The target is methylated-DNA--protein-cysteine methyltransferase.

Target sequence: MCVAVYSIDKSTLLGRTLMHSPVGELELSASVDGIVSVLLVKKNKAESELLDVTEDIGTLAQESIRKHLDQAQKELDEYFRGELTHFNVALDLSGTDFQQQVWRALQRIEYGESCSYQDIAEGISRPKAVRAVGAANGANPVAIIVPCHRVIGKNGKLTGYAYGVEMKQYLLDLEQGNGRSGL

Starting minibinder: DDEEDEDALEDLTEYELRAFVRRELRIAARIVRAAIANGVPEENIAEFLEWQLEYIELVLRRHRRRRRRRRR

Predicted starting complex, target first:
């Protein structure tokens, strides 16, 4: 869930699930159109209160949402095993046009590569909007799949937003294949 | 240049602006809670919040600038 209650499209029904990962518990949420959020969470009463999909929305909507969640979980599992370099799961990103330009530019950063906030700003033809790019990168609702961790440089303190330097380093090492038995 | 950064942003209606601010604050709060739970240093959390508040301010300044031009 991108804090979905106040996305510009506030009528979107969401389903969610939790999955285990090497970096901790991940909360996935989806609409009928695709994955809406991936967040690293801890066991926390407030975060476990997301609405579950119910049968009163029809079986086709439930199946679509469940398919998105199942696919995202499978692809994330494969990613963490080093077996997947490109996510194919559908995304349903909600945000301003500027935010969506930034998030689409993040998706163009290849597996195992990185770039700076300036590179992103230039790539969306807004070379002077570096601070706004940084803010949009930090507000990325779909961690890992939209690869905000691949943006590195001068504001690396909370890059990857809620997850800290250790998780960011873990993901970067995984993508370069160096986090494996080469220790 | 702040003015060029503002010009990169889209125009929002008053309703959309309020929804935007509420959404951004909720996202920031959720991220901060996760950061605290994962032991992220307070300095890094403060820097994240500074970036988010600067972004919100840029959107608000663009909205106020657009309203001024339309009143002329």
């Amino acid at each position: 869930m991108c804090v979905a209650v106040y996305s510009i499209d506030k009528s979107t029904l969401l389903g969610r699930t939790l999955m285990h990962s090497p970096v901790g518990e991940l909360e996935l949420s989806a609409s009928v159109d695709g994955i809406v959020s991936v967040l690293l969470v801890k066991k926390n009463k407030a975060e476990s209160e997301l609405l579950d999909v119910t049968e009163d929305i029809g079986t086709l909507a439930q199946e679509s949402i469940r398919k998105h969640l199942d696919q995202a979980q499978k692809e994330l599992d494969e990613y963490f095993r080093g077996e997947l370099t490109h996510f194919n799961v559908a995304l349903d990103l909600s945000g301003t046009d500027f935010q969506q330009q930034v998030w689409r530019a993040l998706q163009r950063i290849e597996y195992g590569e990185s770039c700076s906030y300036q590179d992103i700003a230039e790539g969306i033809s807004r070379p002077k909007a570096v601070r706004a790019v940084g803010a949009a990168n930090g507000a990325n609702p779909v961690a890992i799949i939209v690869p905000c961790h691949r943006v590195i440089g001068k504001n690396g303190k909370l890059t990857g937003y809620a997850y800290g330097v250790e998780m960011k380093q873990y993901l970067l090492d995984l993508e370069q294949g160096n986090g494996r038995s080469g220790l | 240049d702040d003015e060029e950064d503002e010009d990169a942003l889209e125009d929002l209606t008053e309703y959309e602006l309020r929804a935007f601010v509420r959404r951004e604050l909720r996202i920031a709060a959720r991220i901060v809670r996760a950061a605290i739970a994962n032991g992220v240093p307070e300095e890094n959390i403060a820097e994240f919040l500074e970036w988010q508040l600067e972004y919100i301010e840029l959107v608000l300044r663009r909205h106020r600038r657009r309203r001024r031009r339309r009143r002329r």

Every structure and outcome here is a computed prediction, and none has been measured in the laboratory.

## Mutant 1

Problem. The starting design is our first parent. Its I27 grazes target A139, its R30 forms a salt bridge with target E27 and touches L39, and its E47 has no steady partner. Will the target be bound less tightly after I27A+R30S+E47R?

Solution. Yes, less tightly, by prediction, so the parent stays. No reliable pose emerges, and we cannot single out a culprit.

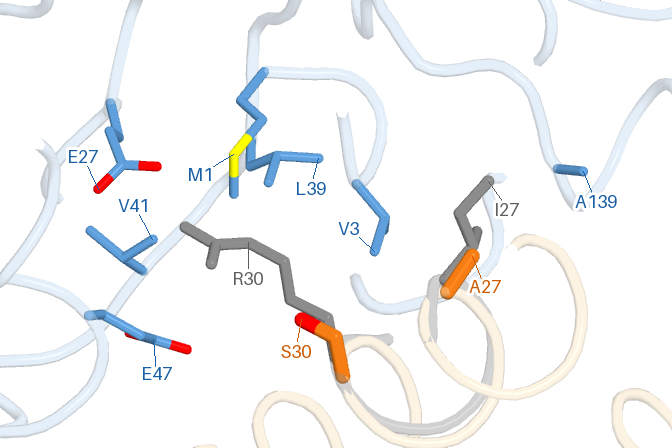
R30S and I27A overlaid on the parent's pose near target E27, L39 and A139, with old side chains gray, new ones orange and target residues blue. Only one of the repeated predictions is pictured each time, with dashes for its possible hydrogen bonds; the description keeps to bonds found in a majority of the models.

## Mutant 2

Problem. Binder I27 only brushes target A139, and binder N44 makes no steady contact. Suppose we are considering ordering I27L+N44D: does it bind better or worse than the parent?

Solution. Far better in the prediction, and it becomes the parent. L27 nestles against target L39, A139 and P141, D44 grazes target G164 and V165, and binder I31 gains target Y163. Leucine's shape may suit this hydrophobic patch, although neither mutation is tested alone.

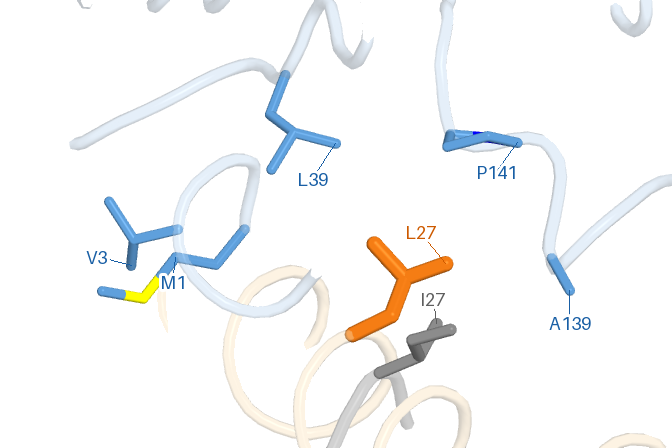
I27L beside target L39, A139 and P141.

## Mutant 3

Problem. Binder D5, in helix 1, has no steady contact in this parent. If we swap in D5Y, does the binder hold on any differently?

Solution. Yes, its predicted hold weakens, and we keep aspartate. Y5 lies against target R131 and A132, but binder L9 leaves target F98. The bulky ring may disturb the nearby binder loop.

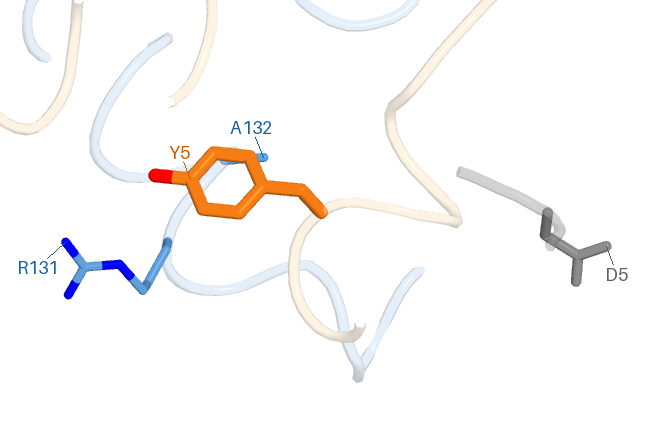
D5Y near target R131 and A132, with the parent overlaid on the mutant's pose.

## Mutant 4

Problem. Binder I31 rests on target Y163, while binder D44 skims target G164 and V165. What does I31K+D44E do to the strength of the complex?

Solution. It strengthens the modelled complex, and both mutations carry forward. K31 hydrogen-bonds to the backbone of target G138 and N140 while touching A162 and Y163. E44 touches target V165 and bonds to its backbone. Longer polar side chains plausibly bring these backbone groups within reach, though we cannot divide the credit.

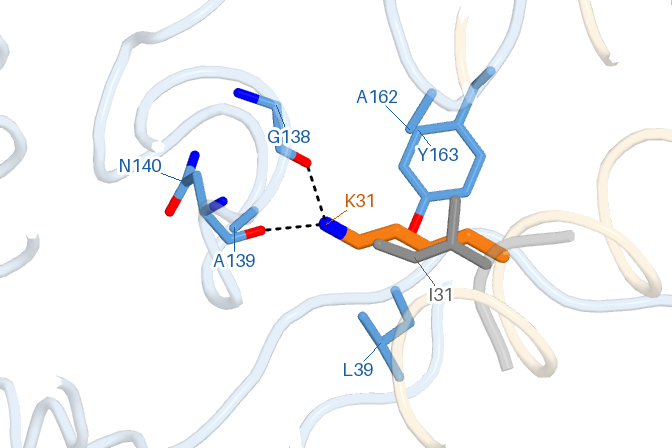
I31K among target G138, N140, A162 and Y163.

## Mutant 5

Problem. Binder R30 contacts target E27 and L39, binder E47 touches target T159, and binder Q52 hydrogen-bonds to the backbone of target A135. Is R30H+E47S+Q52N expected to increase affinity?

Solution. No, a decrease is expected, so the parent stays. H30 and S47 bond to the backbone of target L40 and G160, respectively, but the salt bridge goes and N52 has no steady partner. Asparagine may be too short, though any of these mutations could contribute.

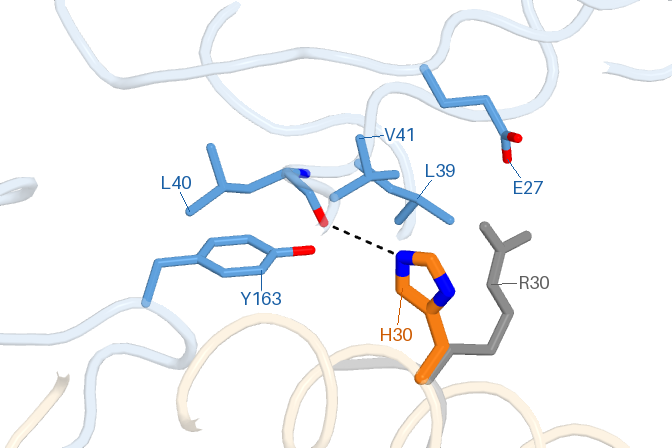
R30H near target E27, L39 and L40.

## Mutant 6

Problem. In the binder's first loop, L9 touches target F98, and E10 hydrogen-bonds to target T96 and the backbone of D97 and F98. Binder Y55 meets target Q99 and A135. Will the target be bound less tightly after L9T+E10L+Y55R?

Solution. Yes, looser binding is predicted, and we keep the parent. T9 loses contact, L10 retains only target T96, and R55 only target A135. Binder D5 also loses the backbone bonds it makes in this parent. Lost packing and hydrogen bonding probably both matter.

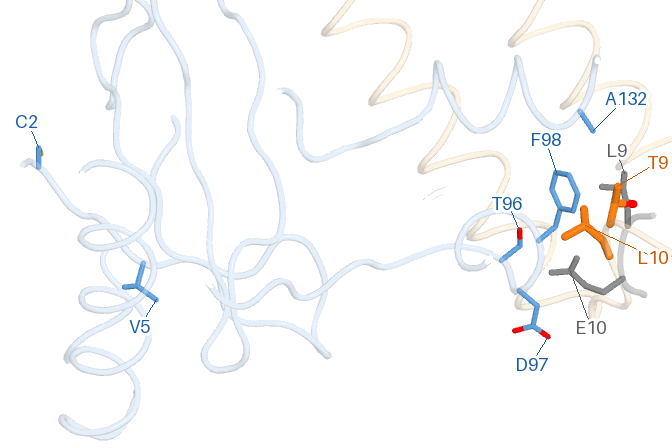
E10L and L9T near target T96, D97 and F98.

## Mutant 7

Problem. Binder Y55, in helix 3, sits against target Q99 and A135. If we order Y55F, should we expect better or worse binding?

Solution. Better; predicted binding improves, and this becomes the parent. F55 keeps those partners and adds target F98 and A132. Removing the hydroxyl likely lets the ring settle into a largely nonpolar site.

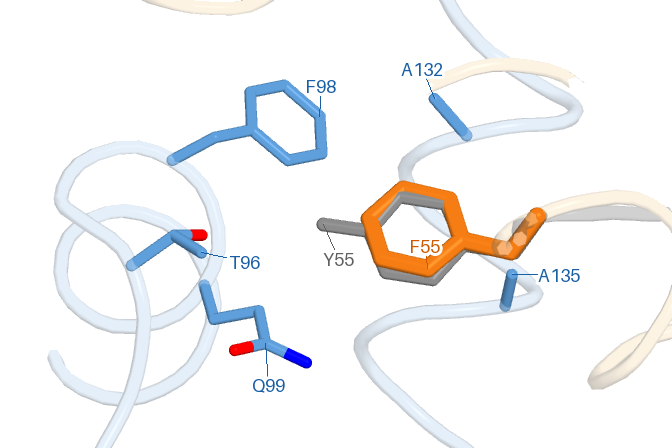
Y55F among target F98, Q99, A132 and A135.

## Mutant 8

Problem. Binder D5 now touches target A129, R131 and A132, hydrogen-bonding to the backbone of R131 and A132. Does D5Y change the binder's hold in this setting?

Solution. Yes, the modelled grip loosens, so D5 stays. Y5 still touches target R131 and A132 but lacks the backbone bonds, and binder A8 leaves target R126. A small carboxylate probably suits these backbone amides better than a ring.

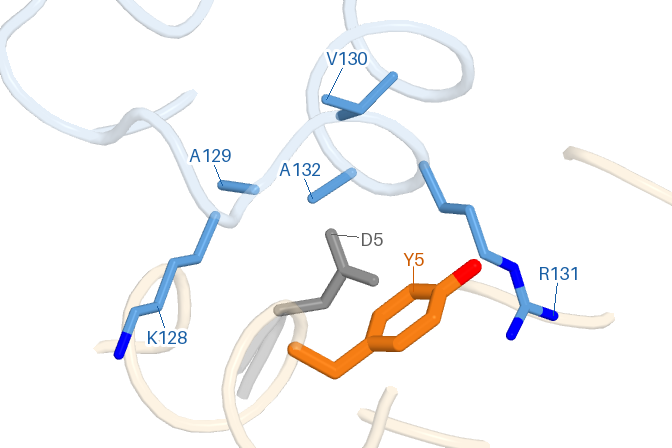
D5Y beside target A129, R131 and A132.

## Mutant 9

Problem. Binder A37, in helix 2, has no lasting target contact. What does A37D do to the strength of the complex?

Solution. Nothing notable is predicted, and the parent stays. D37 merely grazes target V41, presumably too lightly to matter.

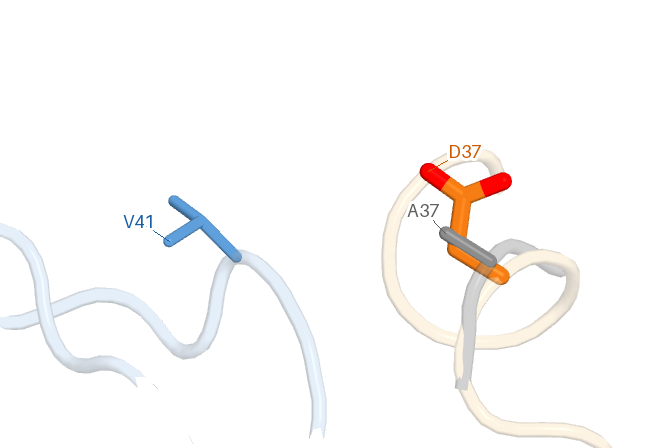
A37D beside target V41.

## Mutant 10

Problem. Binder D5 bonds to the backbone of target R131 and A132, while binder E54 forms a salt bridge with that arginine. Is D5Y+E54D expected to increase affinity?

Solution. No, a decrease is expected, and neither mutation is kept. D54 preserves the bridge and Y5 hydrogen-bonds to target R131, but the backbone bonds vanish and binder L27 leaves target L39 and P141. Given its showing alone, D5Y is the likely cause.

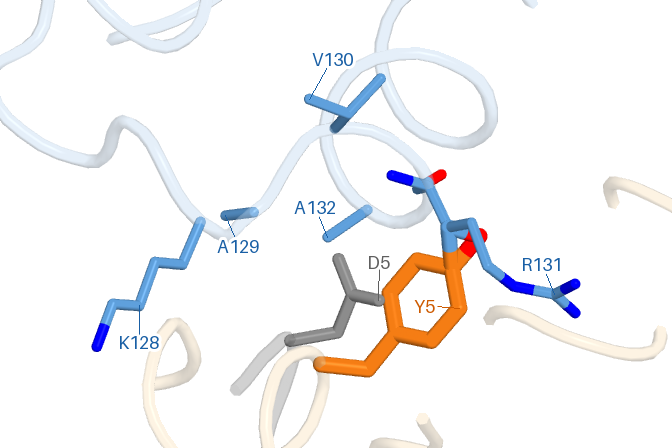
D5Y near target V130, R131 and A132.

## Mutant 11

Problem. Binder N38, at the end of helix 2, touches target K43. Will the target be bound less tightly after N38L?

Solution. No, about equally tightly by prediction, so N38 stays. L38 meets target L40 and Y163, while binder A34 trades target V41 for Y163. The exchanges seem to balance.

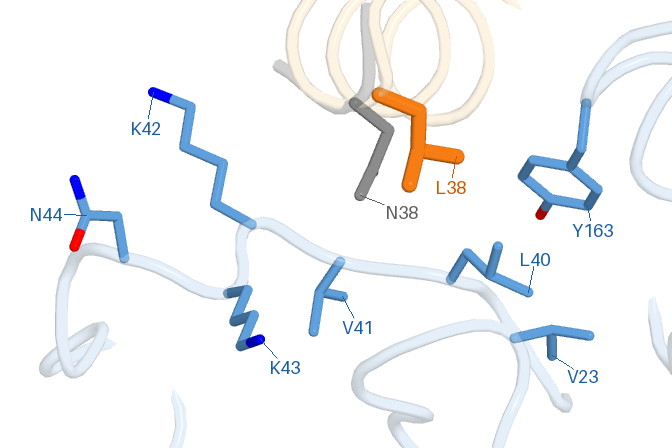
N38L near target L40, K43 and Y163.

## Mutant 12

Problem. Binder Y15, early in helix 2, leans on target A4 and V5. Before we order Y15F, does it bind better or worse?

Solution. Neither; predicted binding is about the same, and the parent stays. F15 makes no steady contact, suggesting that this patch contributes little.

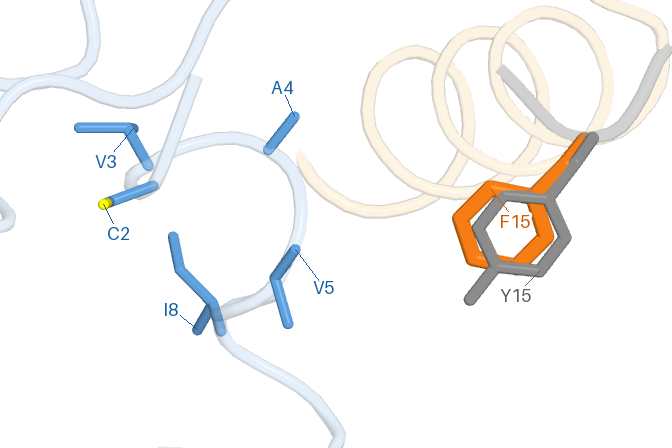
Y15F near target A4 and V5.

## Mutant 13

Problem. Again, binder Y15 touches target A4 and V5, and binder N38 touches target K43. If we swap in Y15E+N38F, does the binder hold on differently?

Solution. Not really; the computed hold is similar, and we keep the parent. E15 loses contact, while F38 spreads over target G24, L40, V41 and K42. Extra contacts apparently need not add strength.

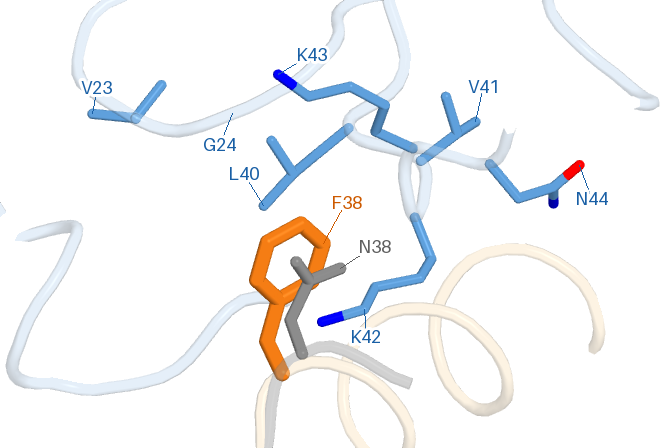
N38F among target G24, L40, V41 and K42.

## Mutant 14

Problem. Binder R30 pairs with target E27 and touches L39, and binder E47 rests on target T159. What does R30A+E47D do to the strength of the complex?

Solution. Nothing notable in the prediction, so the parent stays. A30 has no steady partner, and D47 skims target T159 and G160. The salt bridge looks dispensable, so its loss alone probably does not explain mutants 1 and 5.

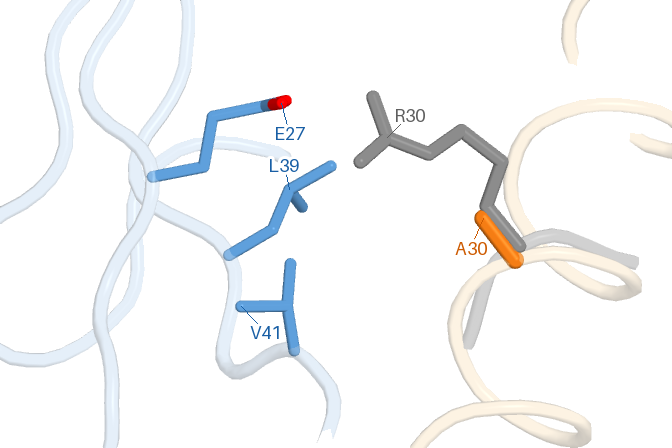
R30A near target E27, L39 and V41.

## Mutant 15

Problem. In the binder's helix 2, E24 hydrogen-bonds to target Q99, A35 brushes target A162, and A37 lacks a steady partner. Is E24N+A35G+A37D expected to increase affinity?

Solution. Yes, an increase is expected, and this becomes the parent. N24 keeps the bond, G35 makes no steady contact, and D37 meets target K42. Binder F20 gains target Q99, and binder W51 bonds to the backbone of target R131. A subtle repositioning may explain the gain; A37D alone changed little, and the other mutations are not tested separately.

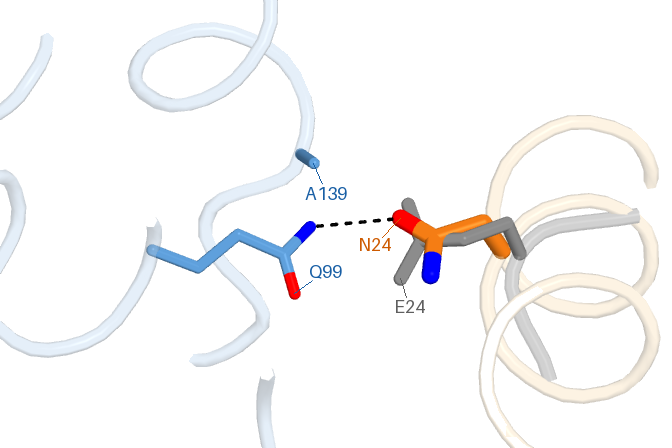
E24N near target Q99 and A139.

## Mutant 16

Problem. Binder E50 has no steady contact, whereas its neighbour W51 lies against target Y117, R131, G134, A135 and G160. Will the target be bound less tightly after E50R+W51E?

Solution. No, about equally tightly by prediction, and the parent stays. R50 finds no partner, and E51 just grazes target A135 and G160. A new salt bridge from binder D2 to target R131 may compensate, but the contacts do not fully explain this tolerance.

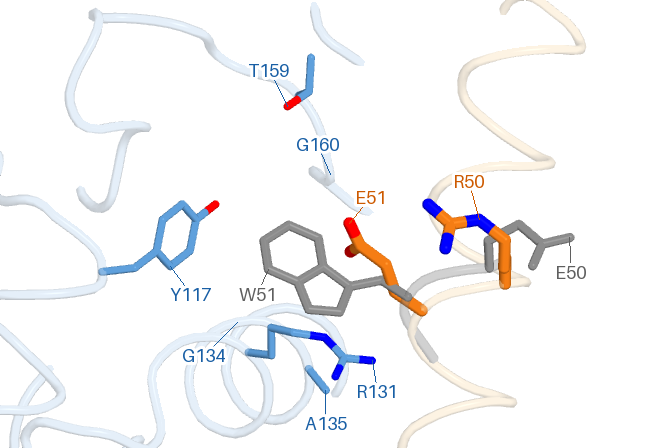
W51E and E50R near target Y117, R131, A135 and G160.

## What this target wants

The best design is mutant 15, predicted to bind far better than the start. It carries E24N+I27L+I31K+A35G+A37D+N44E+Y55F.

Final sequence: DDEEDEDALEDLTEYELRAFVRRNLRLAARKVRAGIDNGVPEEEIAEFLEWQLEFIELVLRRHRRRRRRRRR

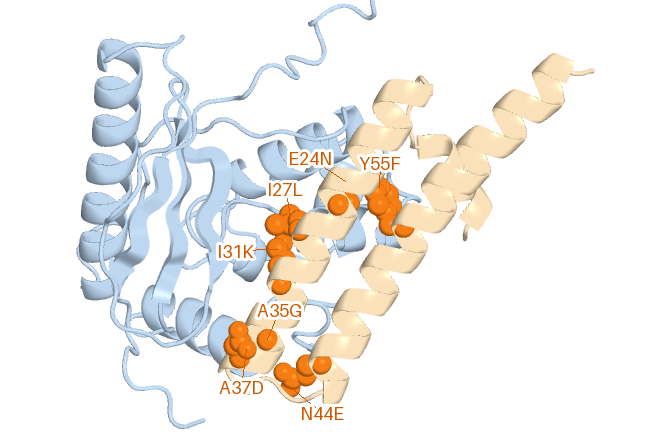
The final complex, with the target pale blue, the binder pale orange and side chains that differ from the start as orange spheres.

The predictions favor well-fitted nonpolar side chains: binder F55 against target F98, A132 and A135, and binder L27 against target L39, A139 and P141. They also favor polar groups that reach the target's backbone, namely a short carboxylate at binder position 5 and the longer K31 and E44, and probably E10 and Q52. Among the gains, only Y55F is isolated, and N24, G35 and D37 are favored as a set.

Binder positions 15 and 38 appear permissive, and even R30 and W51 can be replaced in some combinations without a notable predicted cost. The predictions argue against tyrosine at binder position 5, and against the combinations that shrink positions 27 and 30, shorten Q52, or strip the loop contacts at 9 and 10 while putting a charge at 55.